# Refining a minibinder against a formyl transferase domain protein

The target is a formyl transferase N-terminal domain-containing protein from Pseudomonadota, and the binder is a 92-residue miniprotein. All structures and binding outcomes here are computational estimates, and none has been measured.

Target sequence: MSNEQTKKEPMQEAAAPKLVKSASKRKQKILFLGYSEKQTTLLDELIKLNCEVWHTEEKIKTTSGYDLVISYGYRHILPKYVIESSPAPIVNLHISYLPWNRGAHPNFWSFYDSTPSGVSIHLIDEGIDTGPIIYQKYVNFGAEEKTFVQTYKKLIQEIEQLFKENIENIVTKNFVAMPQRKKGSYHRVSDLPKDFSSWDSEFQIEVARLDRILLQK

Starting design: DDDDDDDDRRRRRRVIRIIAEVIAELERWIARNPGTQEANNVRRLVEAFRARIGDPNVSADELRLRLRRRARAHADFDDPELLRLIRRVIAL

Co-folded model of the target and the binder:
């Protein structure tokens, strides 16, 4: 009776192709630092790519156990020992055109200093926003962006679009990062003028107002 | 004092004259480089310079400092003509 022979594989074993390699692959385990799924769609976009996504906004002591670390809206400075010991790349999303406006409040300083506006995706190194650039683009504002809140929303749209356009390359680490070669600029949180009134202000008016009353740093 | 005010007005007029010359050269540079992102960046700088020289309540020294701050923020142009113009503002 052929039923037992059709359940066995030996009649096909000598002539049949062998499985060379399994198609299944281990999920990329991603640590996402900063904004949660309630604040950005980027975590959902990573999940759609079959990534295992872990999130925190708290300080971390290690990146061990992750294939990739993404920092976006993260309010803590990663300690040097965390960066140096990281087995995975740490990718940061920054709302300036680096090397301009490293550090705090790039949405303010680009207008106060009249430097280019833009968004950058870069590797984290030991400096603040000094690591090699992966992707970046300039952002220009039109009539619909008059306030700092409106320009901020535009910058958020643009950095998230830049990330989504390149998300597969980022997750697979299929990118080239280029060192920052120019001096640029840097600002601390404390450099924001004490007389700064509100993010709801129109940036042209507020910059002019502050420029008239501020002492030279 | 009237002597101090006259000296400030004279120094202020010199600063404005120099910046007006720089602005004119920057606008000619923009016209020669249409549609480039660097032209957009230079245009923003020109607007920043125009806004500062239009403020009548600023002393010559303070005007120089405000103009120089914006110029220093752009000291990384690759184009040698742009760098020359920027350095001229830094030297005010």
């Amino acid at each position: 009776m052929s039923n037992e022979q059709t359940k066995k594989e030996p009649m096909q074993e000598a002539a049949a192709p062998k499985l060379v390699k399994s198609a299944s692959k281990r999920k990329q385990k991603i640590l996402f630092l900063g904004y949660s799924e309630k604040q950005t769609t980027l975590l959902d976009e990573l999940i759609k790519l079959n990534c295992e996504v872990w999130h925190t906004e708290e300080k971390i002591k290690t990146t061990s156990g992750y294939d990739l670390v993404i920092s976006y809206g993260y309010r803590h400075i990663l300690p040097k020992y965390v960066i140096e010991s990281s087995p995975a790349p740490i990718v940061n999303l920054h709302i300036s055109y680096l090397p301009w406006n490293r550090g705090a409040h790039p949405n303010f300083w680009s207008f106060y200093d009249s430097t280019p506006s833009g968004v950058s995706i870069h590797l984290i190194d030991e400096g603040i926003d000094t690591g090699p650039i992966i992707y970046q683009k300039y952002v220009n504002f039109g009539a619909e962006e008059k306030t700092f809140v409106q320009t901020y929303k535009k910058l958020i749209q643009e950095i998230e679009q830049l990330f989504k356009e390149n998300i597969e390359n980022i997750v697979t680490k299929n990118f080239v990062a280029m060192p920052q070669r120019k001096k640029g600029s840097y600002h601390r949180v404390s450099d924001l003028p004490k007389d700064f009134s509100s993010w709801d202000s129109e940036f042209q008016i507020e910059v002019a107002r502050l420029d008239r009353i501020l002492l030279q740093k | 004092d009237d002597d101090d005010d006259d000296d400030d007005r004279r120094r202020r007029r010199r600063v404005i004259r120099i910046i007006a010359e720089v602005i004119a050269e920057l606008e000619r540079w923009i016209a020669r480089n249409p549609g480039t992102q660097e032209a957009n960046n230079v245009r923003r700088l020109v607007e920043a310079f125009r806004a500062r020289i239009g403020d009548p309540n600023v002393s010559a020294d303070e005007l120089r400092l405000r103009l120089r701050r914006r110029a220093r923020a752009h000291a990384d142009f690759d184009d040698p003509e742009l760098l020359r113009l920027i350095r001229r503002v830094i030297a005010l």

The binder rests on the target through its second and third helices. On helix 2, Q37 lies against target Y138, N41 sits on target P116, and R44 hydrogen-bonds to target S117 and the backbone of T115. R52 from the same helix joins R66 and R70 of helix 3 in forming salt bridges to target D211, while R69 pairs with target D113. Further along, H74 hydrogen-bonds to the backbone of target S114, and the loop residues D76 and D78 meet target K182.

Each variant is made from, and compared with, the best design so far, called the template. Substitutions always refer to the binder.

## 1. R44S and R52Y

With R44S and R52Y together, computed binding goes down sharply. The variant has no reliable docked position. In the template, these helix 2 arginines reach target T115 and S117 (R44) and D211 (R52). Serine is much shorter and tyrosine is uncharged, so either substitution could be responsible.

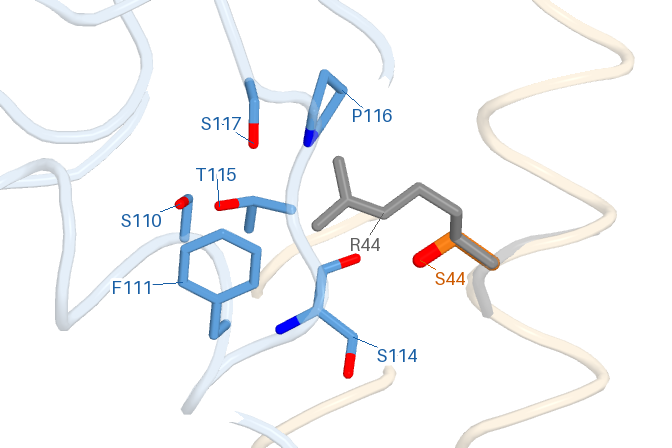
R44S near target S114 to S117, with the variant overlaid on the template's pose; in close-ups the old side chain is gray, the new one orange and target residues blue. Only one of the repeated predictions is pictured each time, with dashes for its possible hydrogen bonds; the discussion ignores those that don't recur across predictions.

## 2. N41Q

N41Q is a far poorer predicted binder. The asparagine on helix 2 rests against target P116, whereas the glutamine variant cannot be placed with confidence. Glutamine keeps the amide and adds only a methylene, which suggests that this spot is sensitive to shape.

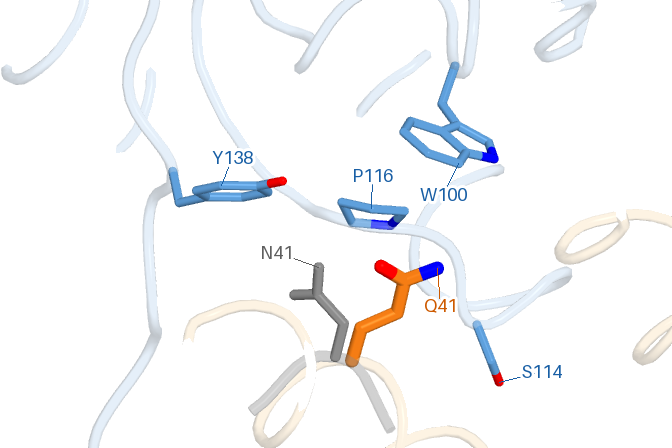
N41Q beside target W100, P116 and Y138.

## 3. R66L

R66L, on helix 3, is predicted to weaken binding. Arginine forms a salt bridge with target D211, hydrogen-bonds to its backbone and lies against R212. Leucine touches target D211 and L215 but can make neither polar bond. Binder R69 picks up a salt bridge to D211, apparently without making up the loss.

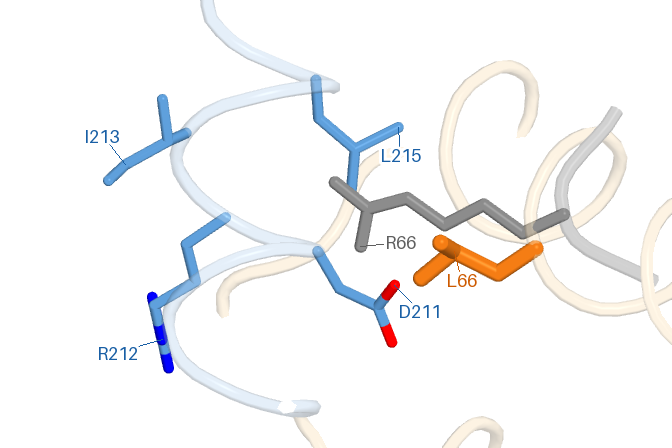
R66L with target D211, R212 and L215.

## 4. R44F

The R44F variant is predicted to bind much more weakly. No dependable pose emerges. A phenyl ring cannot donate the hydrogen bonds that arginine offers target T115 and S117, and its rigid bulk may fit poorly against this polar loop.

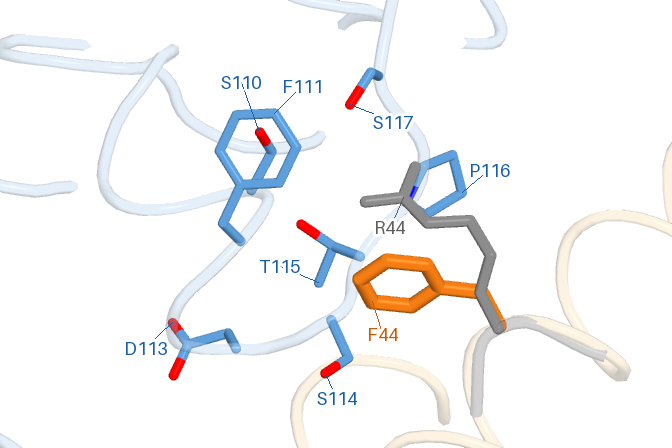
R44F near target S114 to S117, with the variant overlaid on the template's pose.

## 5. D55R

D55R is inferior by the score. The aspartate, in the loop after helix 2, only grazes target R212, while arginine reaches target D211 and forms a salt bridge. That new bond does not explain the decline. Possibly another positive charge is unwelcome near target R212 and the binder arginines already gathered around D211.

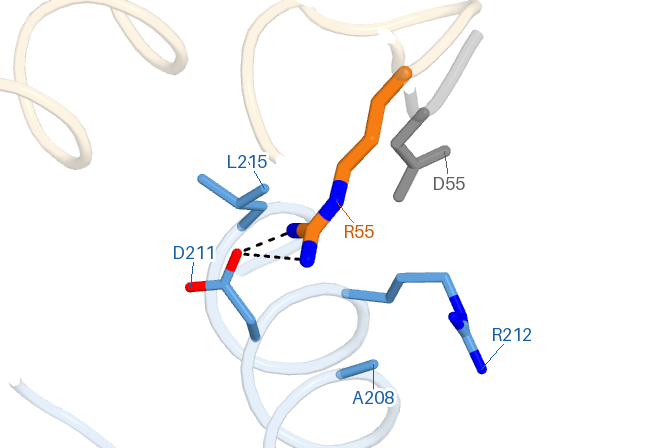
D55R near target D211 and R212.

## 6. Q37P

Q37P lowers computed binding greatly. Glutamine lies against target Y138, but the proline variant has no trustworthy placement. Proline lacks glutamine's reach and constrains the backbone, so it may remove the contact or disturb this part of helix 2.

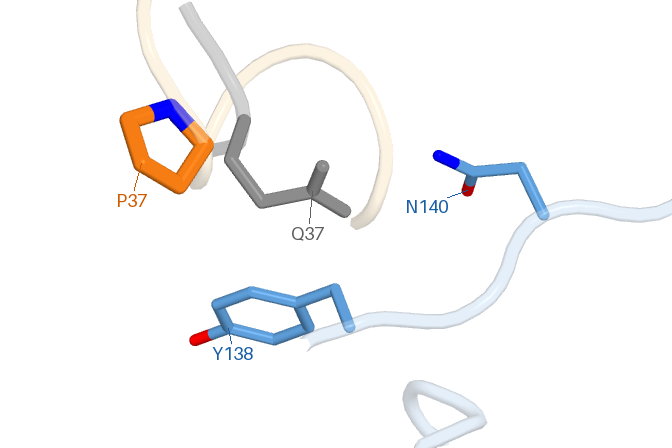
Q37P beside target Y138 and N140, with the variant overlaid on the template's pose.

## 7. N40E

N40E is a better predicted binder. Both the old and the new side chain on helix 2 merely brush target N140, so the contacts do not account for the gain. E40 is carried into the new template.

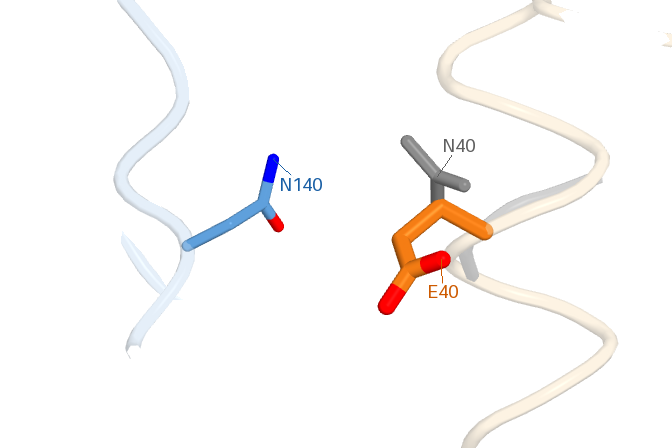
N40E next to target N140.

## 8. D55E

Computed binding goes down with D55E. In the current template, D55 forms a salt bridge with target R212, which glutamate scarcely reaches despite having the same charge. Binder R69 and R70 gain contacts elsewhere. The shorter acid seems better placed in this loop than either longer side chain tried.

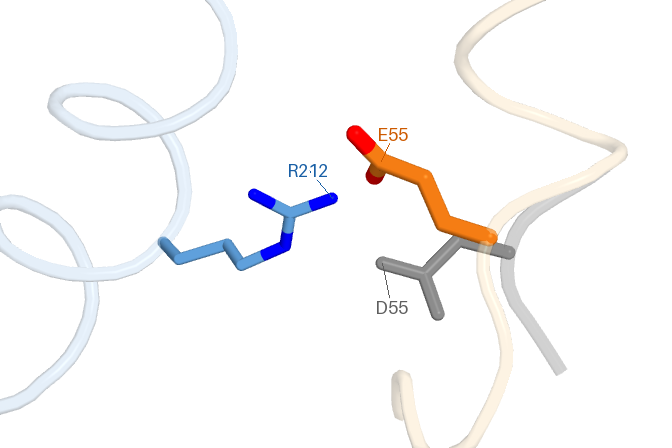
D55E next to target R212.

## 9. H74N

H74N, on helix 3, is predicted to strengthen binding. Histidine rests on target T115 and hydrogen-bonds to the backbone of S114. Asparagine keeps these contacts and also bonds to the backbone of target D113, while binder A73 settles against that residue. The compact amide probably matches this stretch of backbone better than a ring does. N74 joins E40 in the template.

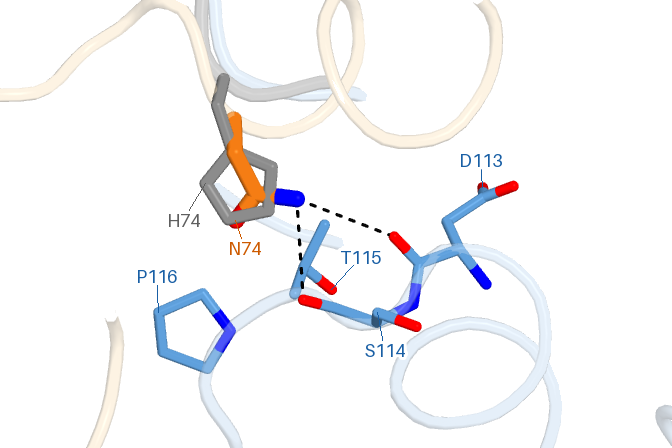
H74N against target D113, S114 and T115.

## 10. N41Q

Made on the updated template, N41Q is again far inferior by the score. This time there is a pose to inspect, in which glutamine touches target W100 as well as P116. Binder Q37, E38 and E40 gain contacts, but Q37 loses a hydrogen bond to target N140, R52 its salt bridge to D211, and R66 its contact with L215. The longer side chain appears to unsettle the interface well beyond its own position.

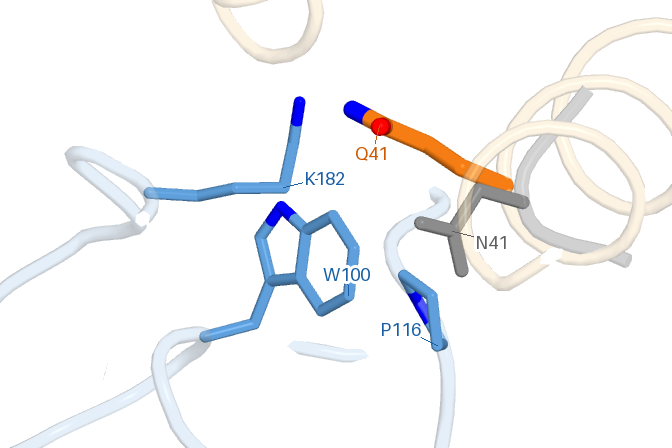
N41Q with target W100, P116 and K182, with the old binder overlaid on the new pose.

## 11. N41V

N41V is predicted to weaken binding markedly. Valine keeps the contact with target P116 and adds Y138, and binder R69 and R70 also gain contacts. However, the hydrogen bonds from Q37 to target N140 and from N74 to the D113 backbone disappear. Valine is close to asparagine in size, so branching or polarity may matter here as well as length.

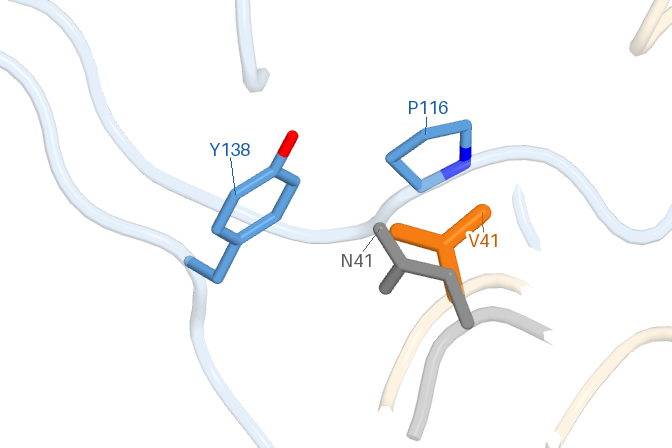
N41V with target P116 and Y138.

## 12. R44K and D76E

The variant combining R44K and D76E is predicted to bind more tightly. In this template, R44 only skims the target loop from S114 to S117. Lysine lies against target S114 and T115 and hydrogen-bonds to S117 and the backbones of S110 and T115. Its slim ammonium tip may enter this site more easily than arginine's broad guanidinium group.

In the loop after helix 3, E76 keeps the aspartate's contacts with target K182 and G184, and also touches K183 and hydrogen-bonds to its backbone. Binder E40 now rests on target N140. Both substitutions pass into the template, and their separate contributions are unknown.

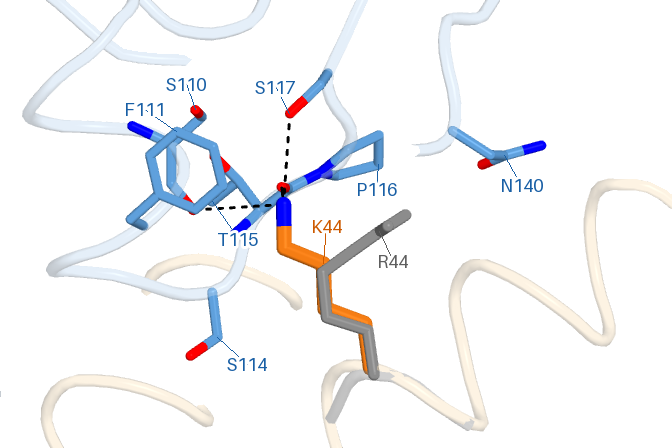
R44K among target S110, S114, T115 and S117.

## 13. N41L and D78Y

Together, N41L and D78Y make a much poorer predicted binder. Leucine still sits on target P116, but tyrosine gives up the loop aspartate's salt bridge to target K182 and hardly touches S114. The binder shifts, gaining contacts around target D211, R212 and L215. Meanwhile, Q37 and E40 lose their contacts with target N140, and K44 its bond to S110. The decline cannot be assigned to either substitution alone.

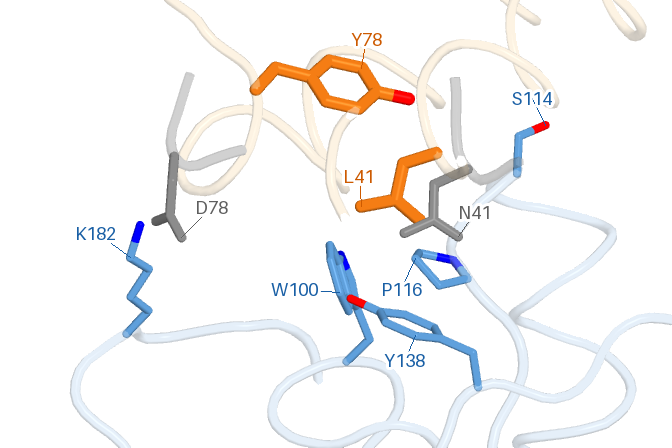
N41L and D78Y with target S114, P116 and K182.

## 14. Q37I

Q37I is predicted to bind more weakly. Glutamine both lies against target Y138 and hydrogen-bonds to N140. Isoleucine contacts target Y97 and Y138 but has no polar tip. Binder E40 takes over bonding to N140, and R70 loses contact with target Y112. Extra nonpolar contact seems an inadequate replacement for the amide.

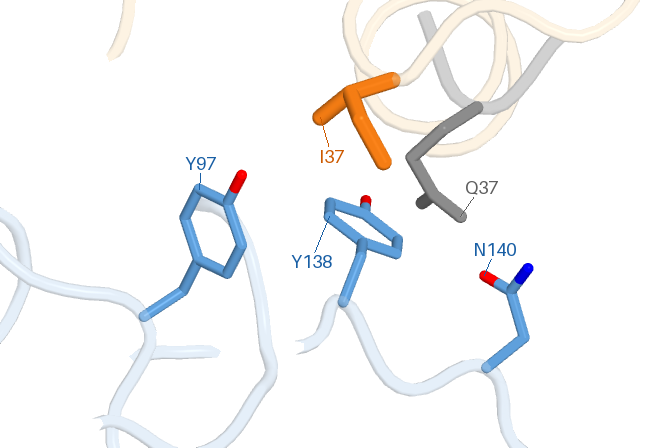
Q37I with target Y97, Y138 and N140.

## 15. N41I

Computed binding falls steeply with N41I. Like valine, isoleucine touches target Y138 in addition to P116. Binder Q37 moves its hydrogen bond from target N140 to Y97, E40 rearranges, and R70 no longer rests on target Y112. This fits the inference that asparagine's shape lets the surrounding residues sit well.

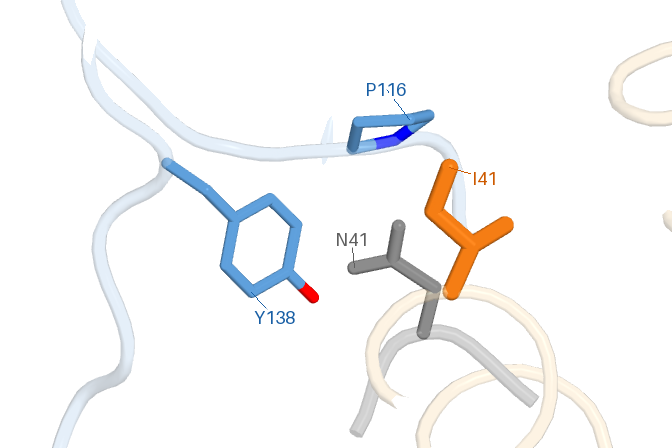
N41I with target P116 and Y138.

## 16. A51F

A51F leaves computed binding about the same. Alanine on helix 2 has no consistent contact with the target, while phenylalanine reaches target A208. The added contact brings no clear benefit, and the template keeps A51.

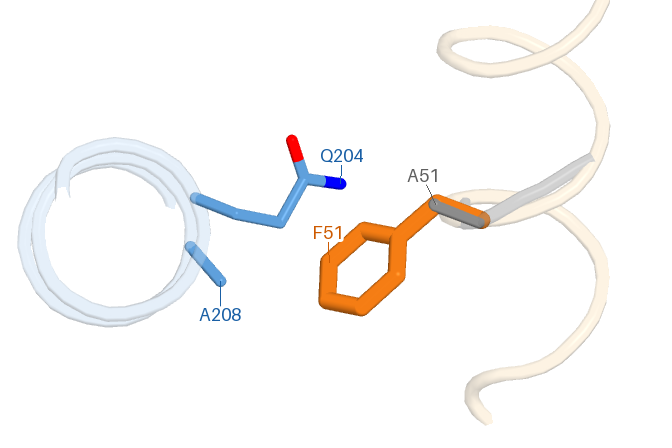
A51F near target Q204 and A208.

## The final design and what the predictions favor

The best design is variant 12, which carries N40E, R44K, H74N and D76E. It is a far better predicted binder than the starting design, and its interface is modelled with confidence.

Final design: DDDDDDDDRRRRRRVIRIIAEVIAELERWIARNPGTQEAENVRKLVEAFRARIGDPNVSADELRLRLRRRARANAEFDDPELLRLIRRVIAL

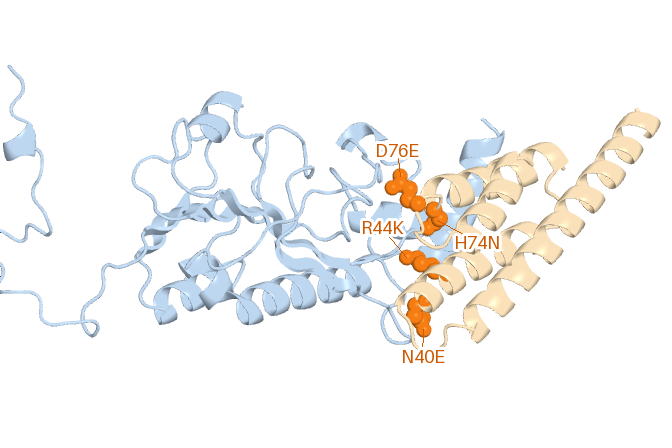
The final complex, with the target in pale blue, the binder in pale orange and side chains that differ from the start as orange spheres.

The predictions favor a largely polar binder surface that fits the target's backbone from S110 to T115. A slender hydrogen-bond donor, K44, and a compact amide, N74, fill that role, although K44 was tested only alongside E76. Nearby, the preferred residues are asparagine at 41 against target P116, glutamine at 37 for target Y138 and N140, and glutamate at 40, whose advantage is unexplained.

Complementary charges complete the modelled interface. Binder R52 and R70 pair with target D211, R69 with D113, D55 with R212 and D78 with K182, while E76 follows the target loop from K182 to G184. Arginine is preferred over leucine at 66, though in the final model it lacks its original salt bridge and lies close to the like-charged target R212.

Above all, the predictions argue against replacing N41, placing proline at 37 or putting phenylalanine at 44. They also disfavor longer side chains at 55 and exchanging polar bonds for hydrophobic contact at 37 or 66. On this target, a new contact is worth judging by what happens to the rest of the interface.